# Designing a minibinder against a HepT-like domain-containing protein

An arginine stands out from one helix of our target, a HepT-like domain-containing protein. Its charged tip can pair with acids, while its long stem offers a surface for packing. Against this site we set a two-helix minibinder of 67 residues.

Target sequence: MKEKNINFELSQIKSELEIIKLLKSILKTADLDKIQLRAAASSLHSIYNGIEKVLIFKIKDRNIKLPKKDRWHSELLEIASTEKIISNKTVERLKKYLGFRHFFRHNYGFMLDLELIKPLFEDIENLITEFEKEIL

Starting binder sequence: MSEKEMKIFLFNIVKKEMMKVVKEKQEEIKELKEDEENSEENQELIEEKEAQIAGIKAELADLAALL

In silico complex, binder last:
């Protein structure tokens, strides 16, 4: 049951990574247009949320209490590090994506800039590779 | 896949994710309305979240116009 839930979330993350790969292929020959840039941002947001769902399953599987309201997302990452579910290095990388999640959810009507998301966009494939190694 | 099919595909991905954010904000508004103890303070938060939802929908409309 719980392994199936984690595998499902990982498969969804990998599906979103295919969108990232498609957009990287386009970027090799042209700047991303407005829809393409928004798709990059949306896929990063979706991937981060999928990572949190995996961490929630791992924490519940160990009978550890989930954080309460206020700073819930930050506390989730700290629990995951303290309980050695993921390394401190991976937590620090994920905090950058959490910052982006906040931006994505609260900044609408403003044109996204590729430079804003570029480090995250370039790093996400390696991050997922390392994340998978650590949670398996 | 044609250029137009690609735009529609990517737009639908964006729409799905942004509408998840809209749904989450709508639930937050519902909870704030149900919290009678802090009703005056919550009204400012409710208005802020309503503006965020409207902004998301306006952006989706702008993107749809590019299809």
């Amino acid at each position: 049951m719980k392994e199936k839930n984690i595998n499902f979330e990982l498969s969804q993350i990998k599906s979103e990574l295919e969108i990232i790969k498609l957009l990287k292929s386009i970027l090799k020959t042209a700047d991303l247009d407005k829809i393409q840039l928004r798709a990059a941002a949306s896929s990063l947001h979706s991937i981060y949320n999928g990572i949190e769902k995996v961490l929630i399953f791992k924490i519940k599987d160990r009978n550890i209490k989930l954080p309460k309201k206020d700073r819930w997302h930050s506390e989730l990452l700290e629990i995951a590090s303290t309980e050695k579910i993921i390394s401190n290095k991976t937590v620090e990388r994920l905090k950058k994506y959490l910052g982006f999640r906040h931006f994505f959810r609260h900044n609408y009507g403003f044109m996204l800039d590729l430079e804003l998301i570029k480090p995250l966009f370039e790093d996400i494939e390696n991050l997922i590779t390392e994340f998978e190694k650590e949670i398996l | 896949m044609s250029e137009k099919e690609m735009k529609i595909f990517l737009f639908n991905i964006v729409k799905k994710e942004m509408m998840k954010v809209v749904k989450e904000k709508q639930e937050e508004i519902k909870e704030l309305k149900e919290d009678e103890e802090n009703s005056e303070e919550n009204q400012e938060l409710i208005e802020e979240k309503e503006a965020q939802i409207a902004g998301i929908k306006a952006e989706l409309a702008d993107l749809a116009a590019l299809l």

All structures and effects here come from computer prediction, and none has been confirmed by experiment.

The arginine is the target's Arg105, which the binder's first helix meets with Val21, Glu24 and Lys25. Earlier on that helix, Glu17 lies against the target's Ser42, His45, Ser46 and Phe104, and nonpolar side chains cover the target's Ile19, Leu22 and Ala39. The second helix faces the target's Lys34, Ile35 and Arg38.

Mutations always refer to the binder. Each candidate is made from, and compared with, the best design so far, which we call the reference.

## Around the target's Arg105

Looking at Val21Leu, the predicted binding verdict is strongly unfavorable. Leucine still rests on the target's Arg105 and also reaches Tyr108, but the binder's Glu17 stops packing against the target's His45 and Ser46. The larger side chain may gain its contact by unsettling the helix a turn away.

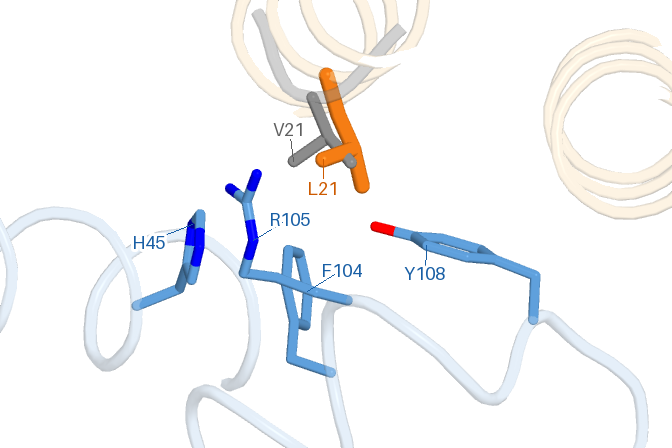
Val21Leu near the target's His45, Phe104, Arg105 and Tyr108, with the old side chain gray, the new one orange and target residues blue. In every panel, a dashed line is a polar contact in that particular model; the description keeps to bonds found in a majority of the models.

Introducing Ile13Val, Lys25Leu and Gln52Glu leaves the predicted affinity about unchanged. Valine keeps the contact with the target's Ile19, leucine gives up a hydrogen bond to the Arg105 backbone, and glutamate settles against Tyr108. The target's Arg105 also gains a salt bridge with the binder's Glu28, but has the binder's like-charged Lys49 nearby. Gains and losses may cancel.

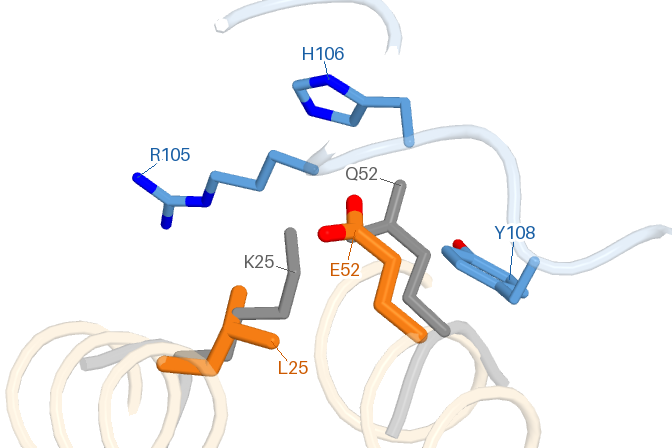
Gln52Glu and Lys25Leu with the target's Arg105, His106 and Tyr108.

## The nonpolar patch and the second helix

Taken as a set, Leu10Phe, Glu24Asp and Glu59Trp appear to disfavor binding in the model. Phenylalanine reaches further, to the target's Leu22, Leu23 and Ile26, and aspartate keeps the salt bridge to Arg105. Tryptophan trades the salt bridge to Arg38 for packing and a hydrogen bond to the Tyr108 backbone. Meanwhile the binder's Met6, Lys25 and Leu63 each lose a contact, suggesting that the new rings displace other parts of the interface.

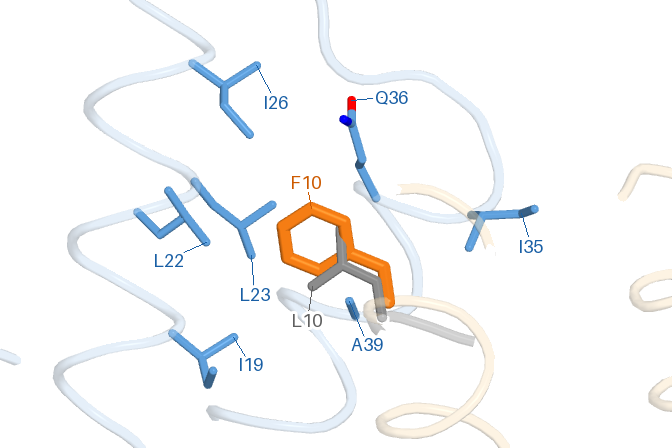
Leu10Phe among the target's Ile19, Leu22, Leu23, Ile26, Gln36 and Ala39.

The verdict on Leu66Met is essentially unchanged predicted binding. Methionine covers the target's Lys34 and Ile35 just as leucine does, so either flexible, nonpolar side chain seems adequate.

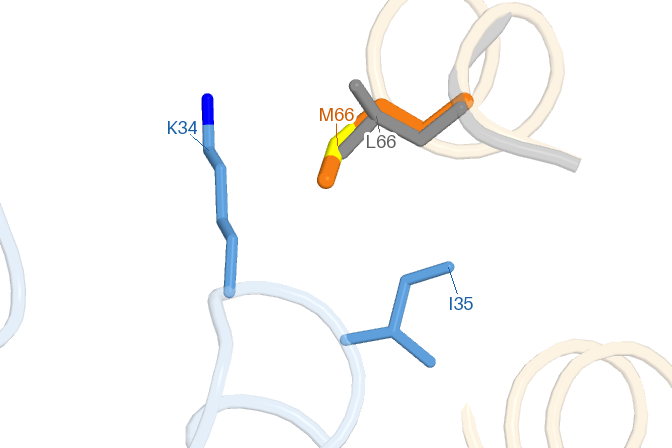
Leu66Met beside the target's Lys34 and Ile35.

Looking at Glu24Trp, Glu28Arg and Glu59Tyr, the computed verdict is strongly unfavorable. The rings lie against the target's Arg105 and Arg38 where glutamates formed salt bridges, and the new arginine finds no lasting partner. Removing acids from a binder that faces arginines is a plausible cause, although we cannot divide the blame.

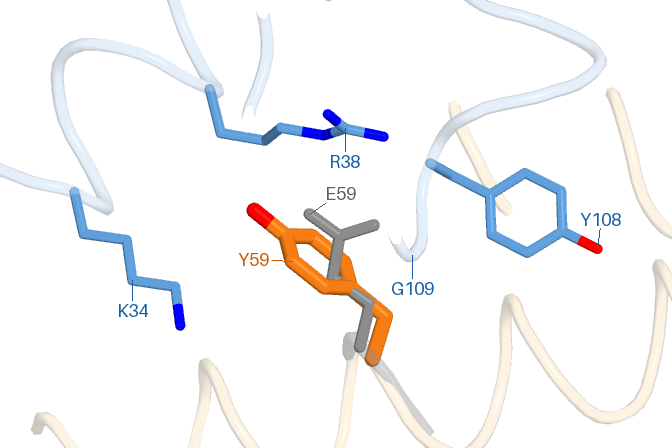
Glu59Tyr with the target's Lys34, Arg38, Tyr108 and Gly109.

## The polar center and the flanking arginines

Introducing Glu17Pro sharply decreases the predicted affinity, and the model no longer places the binder reliably. Glutamate hydrogen-bonds to the target's His45 and fits against Ser42, Ser46 and Phe104. Proline cannot supply that bond, and it also lacks the backbone NH that a helix needs, so both interface and fold may suffer.

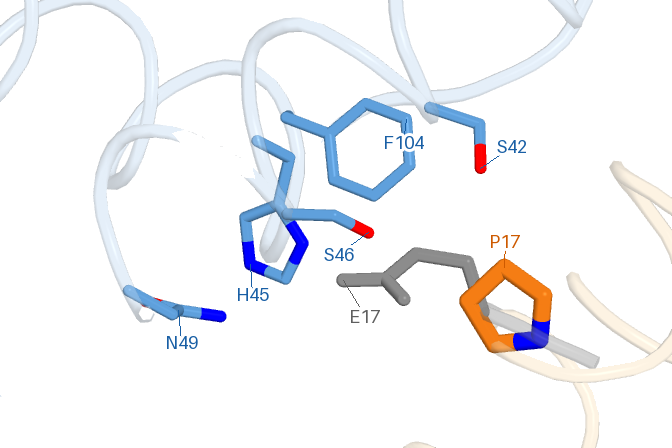
Glu17Pro with the target's Ser42, His45, Ser46, Asn49 and Phe104.

Taken on its own, Val21Glu appears to disfavor binding strongly in the prediction. It forms a salt bridge with the target's Arg105, but the binder's Lys25 loses its backbone hydrogen bond there, and Glu17 again loses packing on the target's His45 and Ser46. Leucine disturbed Glu17 too, which suggests that position 21 needs a compact side chain.

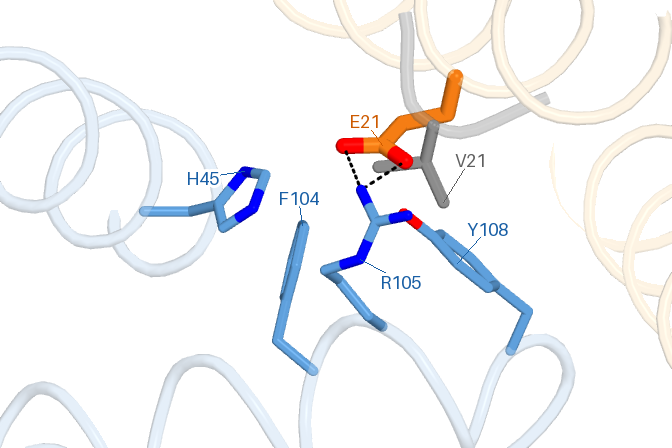
Val21Glu near the target's His45, Phe104, Arg105 and Tyr108.

The verdict on Lys25Trp, Glu59Val and Leu66Trp is little change in predicted binding. Trp25 exchanges a hydrogen bond for packing on the target's Arg105, Val59 contacts Arg38 and Phe110, and Trp66 extends to Asp33. The salt bridge to Arg38 disappears, while another forms between the binder's Asp62 and the target's Lys34. Glu59 is therefore replaceable, at least in this company.

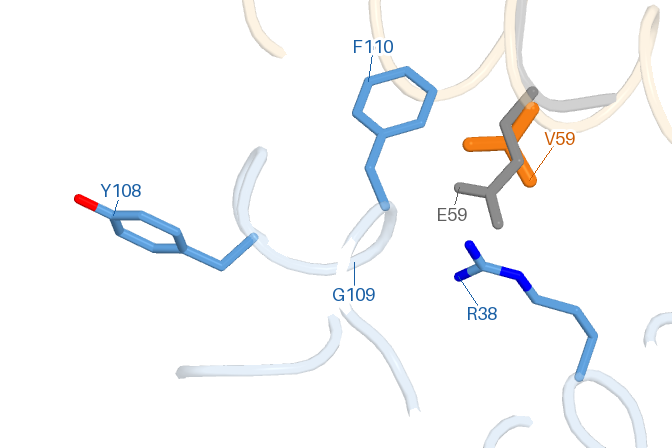
Glu59Val with the target's Arg38, Tyr108, Gly109 and Phe110.

Looking at Glu24Leu, the predicted verdict is strongly unfavorable. The salt bridge to the target's Arg105 is lost, and leucine only grazes that residue. A new contact between the binder's Val21 and the target's Phe104 does not compensate. Because this mutation stands alone, it is good evidence that the acid matters.

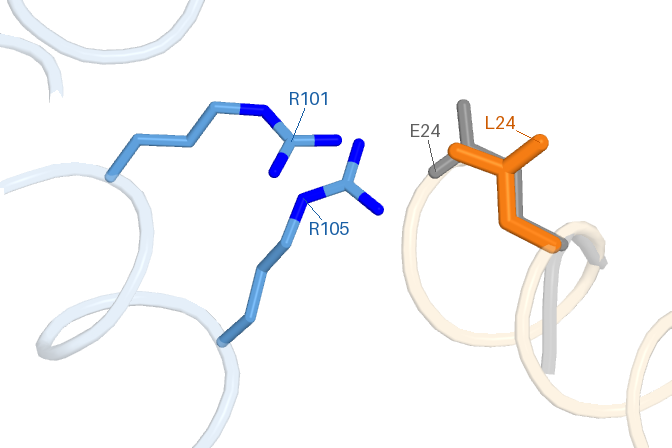
Glu24Leu beside the target's Arg101 and Arg105.

## Along the first helix, from Phe104 to Ile19 of the target

Introducing Met18Lys increases the predicted affinity, and this candidate becomes the reference. Methionine hardly reaches the target's Phe104, whereas lysine lies against it. The binder's Val21 now contacts Phe104 too, and its Glu28 forms a salt bridge with the target's Arg105. Lysine probably suits this spot because its hydrocarbon stem can pack while its charged tip stays in polar surroundings.

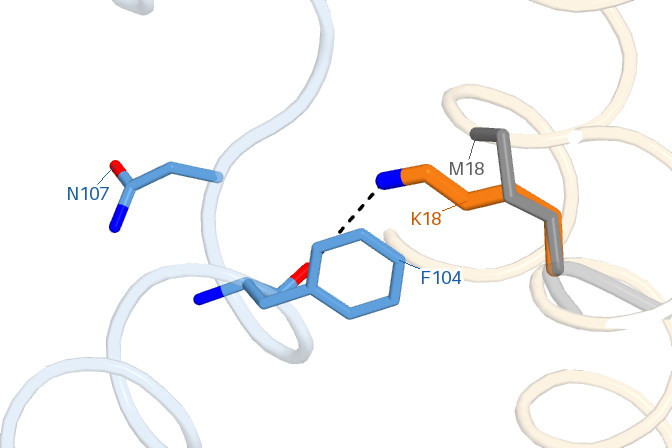
Met18Lys with the target's Phe104 and Asn107.

Taken together, Lys7Glu, Phe9Glu and Ile13Thr appear to disfavor binding strongly, with no dependable predicted complex. In the reference, Phe9 and Ile13 cover the target's Ile19, while Lys7 is only marginally involved. Offering a nonpolar patch polar partners is a likely problem, but no mutation here is tested alone.

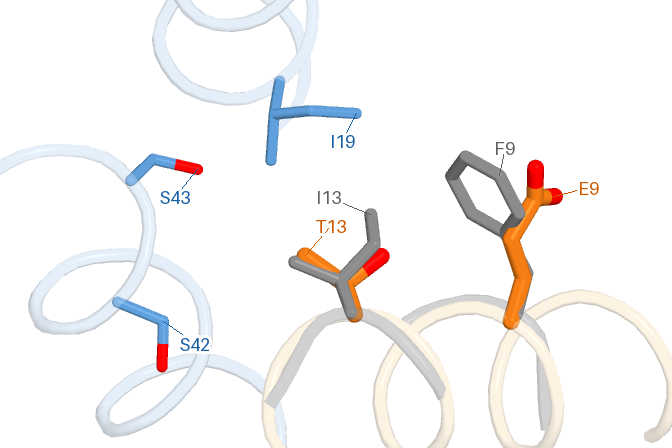
Ile13Thr and Phe9Glu, laid onto the reference pose, with the target's Ile19, Ser42 and Ser43.

The verdict on Leu10Ile, Glu17Ile and Glu28Asn is about the same predicted binding, but in a different pose. Ile10 now meets the target's Ile26, Ile17 meets Glu18 and Ile19, and Asn28 meets Phe8. The glutamates' bonds to the target's His45, Ser46 and Arg105 are gone. Since the binder has moved, this does not show that the original site tolerates these mutations, and we keep the reference.

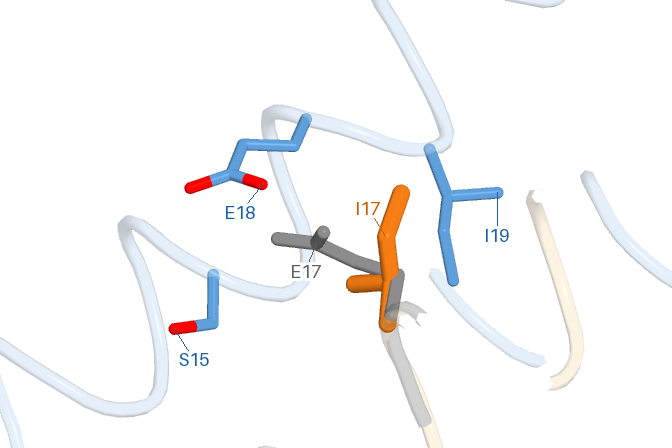
Glu17Ile, with the old binder laid onto the new pose, near the target's Ser15, Glu18 and Ile19.

Looking at Ile13Val, Lys25His and Gln52Asp, the predicted verdict is favorable, and all three pass into a new reference. Val13 retains the target's Ile19 and adds a backbone hydrogen bond to Ser42. His25 keeps the bond to the Arg105 backbone and packs on that residue, without lysine's like-charge repulsion. Asp52 hydrogen-bonds to the target's His106, which glutamine only brushed. Any of these may contribute, and Ile13Val has already appeared in a neutral combination.

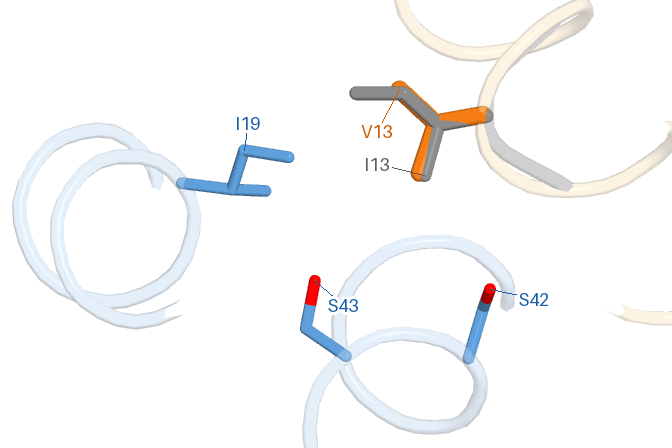
Ile13Val with the target's Ile19, Ser42 and Ser43.

## Around the target's Ile35 and Ile19

Introducing Lys7Arg leaves the predicted affinity about where it was. Lysine rests on the target's Ile35 in the current reference, and arginine largely withdraws from it. That peripheral contact seems to count for little.

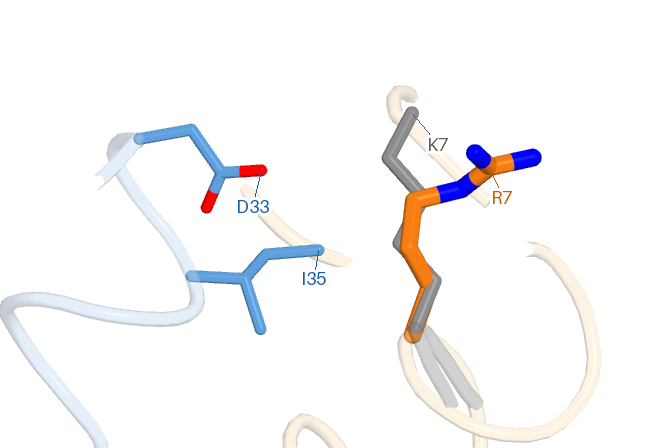
Lys7Arg beside the target's Asp33 and Ile35.

Taken as a group, Leu10Gln, Phe11Leu and Leu63Phe appear strongly unfavorable for modelled binding. Gln10 and Leu11 both contact the target's Ile35, but Phe63 loses Lys34 and Ile35, keeping only Arg38. The binder's Met6 and Val13 also come away from the target's Leu22 and Ile19. A polar amide and a rigid ring may together disrupt the fit that the leucines provided.

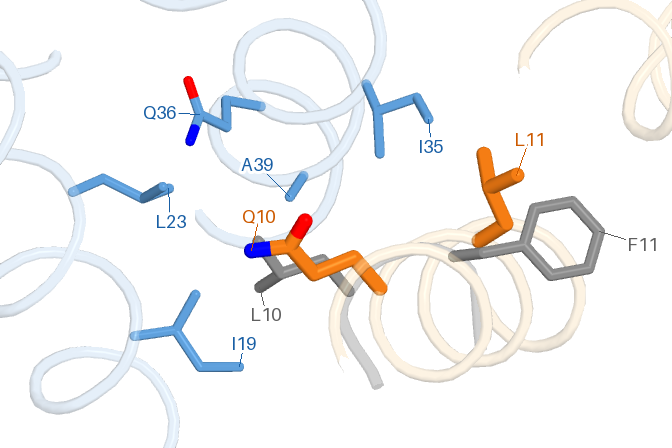
Leu10Gln and Phe11Leu with the target's Ile19, Leu23, Ile35, Gln36 and Ala39.

The verdict on Glu28Leu, Glu59Arg and Leu63Tyr is greatly reduced predicted binding, with no reliable placement. These mutations remove salt bridges to the target's Arg105 and Arg38, put a positive charge opposite Arg38, and enlarge the side chain facing Lys34 and Ile35. Repulsion and crowding are both plausible, and we cannot separate them.

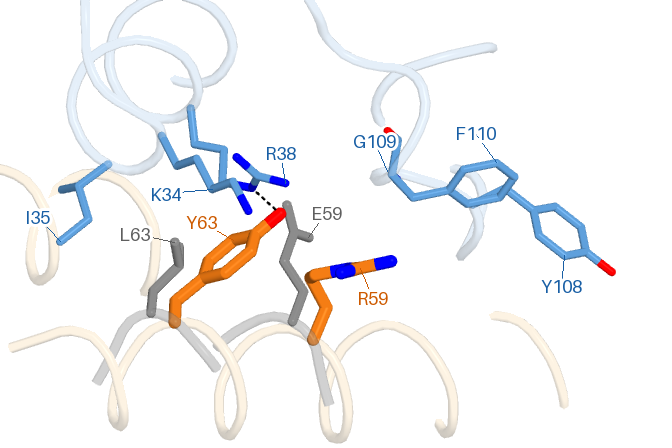
Leu63Tyr and Glu59Arg with the target's Lys34, Ile35, Arg38 and Tyr108.

Looking at Phe9Tyr, the computed verdict is neutral. In this reference phenylalanine only skims the target's Ile19, and tyrosine does the same, so the added hydroxyl has little to affect.

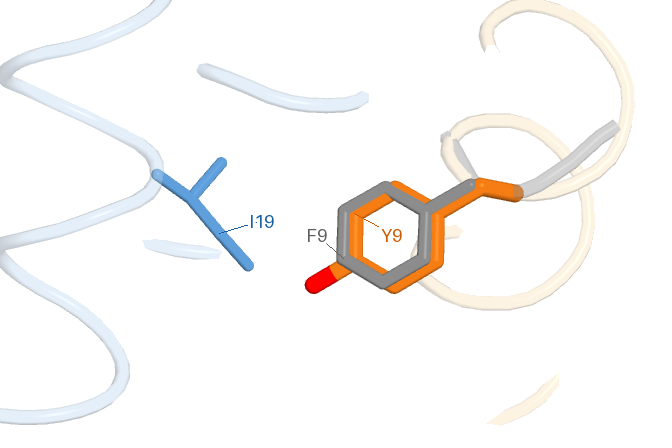
Phe9Tyr beside the target's Ile19.

## The middle of the first helix

Introducing Glu17Lys decreases the predicted affinity. Lysine keeps contact with the target's Ser42, hydrogen-bonds to Ser46 and forms a salt bridge with Glu16, but it abandons His45 and Phe104. The binder's Lys20 also comes close to the target's Lys53. The new salt bridge apparently cannot replace glutamate's fit.

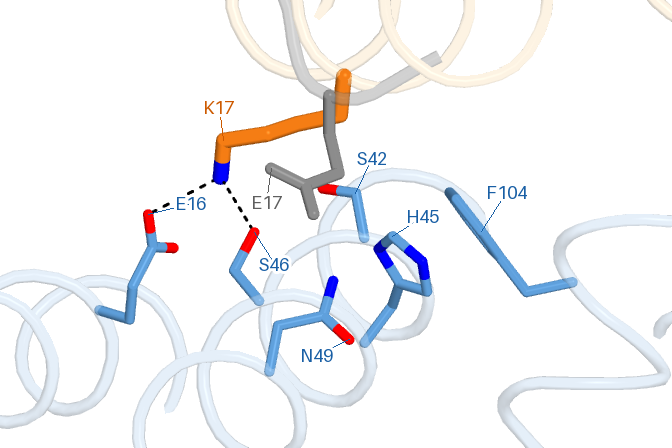
Glu17Lys with the target's Glu16, Ser42, His45, Ser46 and Phe104.

Taken together, Val14Lys, Val21Lys and His25Glu appear to disfavor binding strongly, and the model finds no convincing arrangement. Long, positive side chains replace valines that sit against the target's Arg38 and Ala39, and against Phe104 and Arg105. The histidine at Arg105 is lost too. The result fits a need for compact residues, without isolating any position.

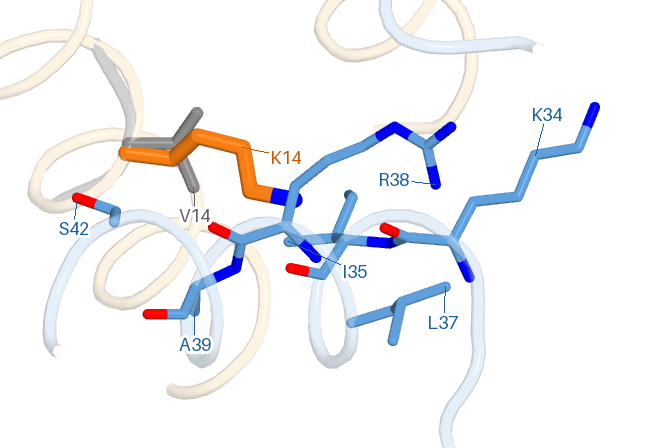
Val14Lys, laid onto the reference pose, with the target's Ile35, Arg38, Ala39 and Ser42.

## What the target asks of a binder

The best design carries Ile13Val, Met18Lys, Lys25His and Gln52Asp. Its predicted binding is far better than that of the starting design, and its interface is modelled with confidence.

Final binder sequence: MSEKEMKIFLFNVVKKEKMKVVKEHQEEIKELKEDEENSEENQELIEEKEADIAGIKAELADLAALL

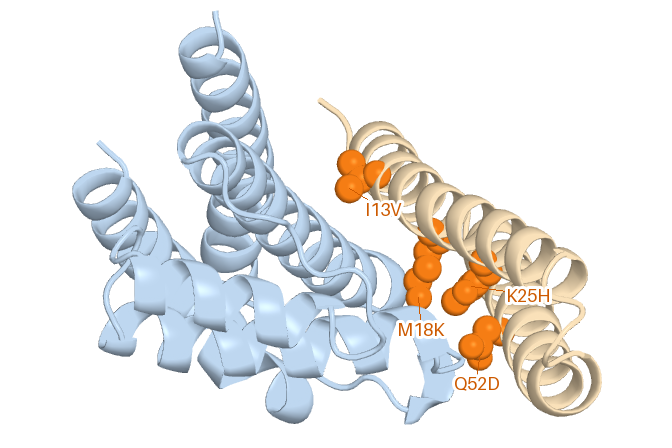
The final complex, with the target pale blue, the binder pale orange and side chains that differ from the start as orange spheres.

The predictions favor a binder that surrounds the target's Arg105 with an acid at position 24 and a compact valine at 21. They also favor Glu17 against the target's His45 and Ser46, and Lys18 against Phe104. Single mutations support each of these choices. His25 and Glu28 at the target's Arg105, and Asp52 at His106, complete this polar region, although their separate contributions are unknown.

Elsewhere, the predictions favor modest nonpolar side chains: Met6, Leu10, Val13 and Val14 over the target's Leu22, Ile19 and Ala39, and Leu63 against Lys34, Ile35 and Arg38. This evidence comes from contacts and combined mutations, so it is less direct. Glu59 pairs with the target's Arg38 but can give way to valine in one combination, and positions 7, 9 and 66 accept conservative changes.

The changes to avoid, by these predictions, are proline or lysine at 17, longer side chains at 21, and loss of the acid at 24. Combinations that make the nonpolar patch polar, or put aromatic rings at 59 or 63, also fare poorly. A new contact or salt bridge is favored only if the rest of the interface can stay well seated.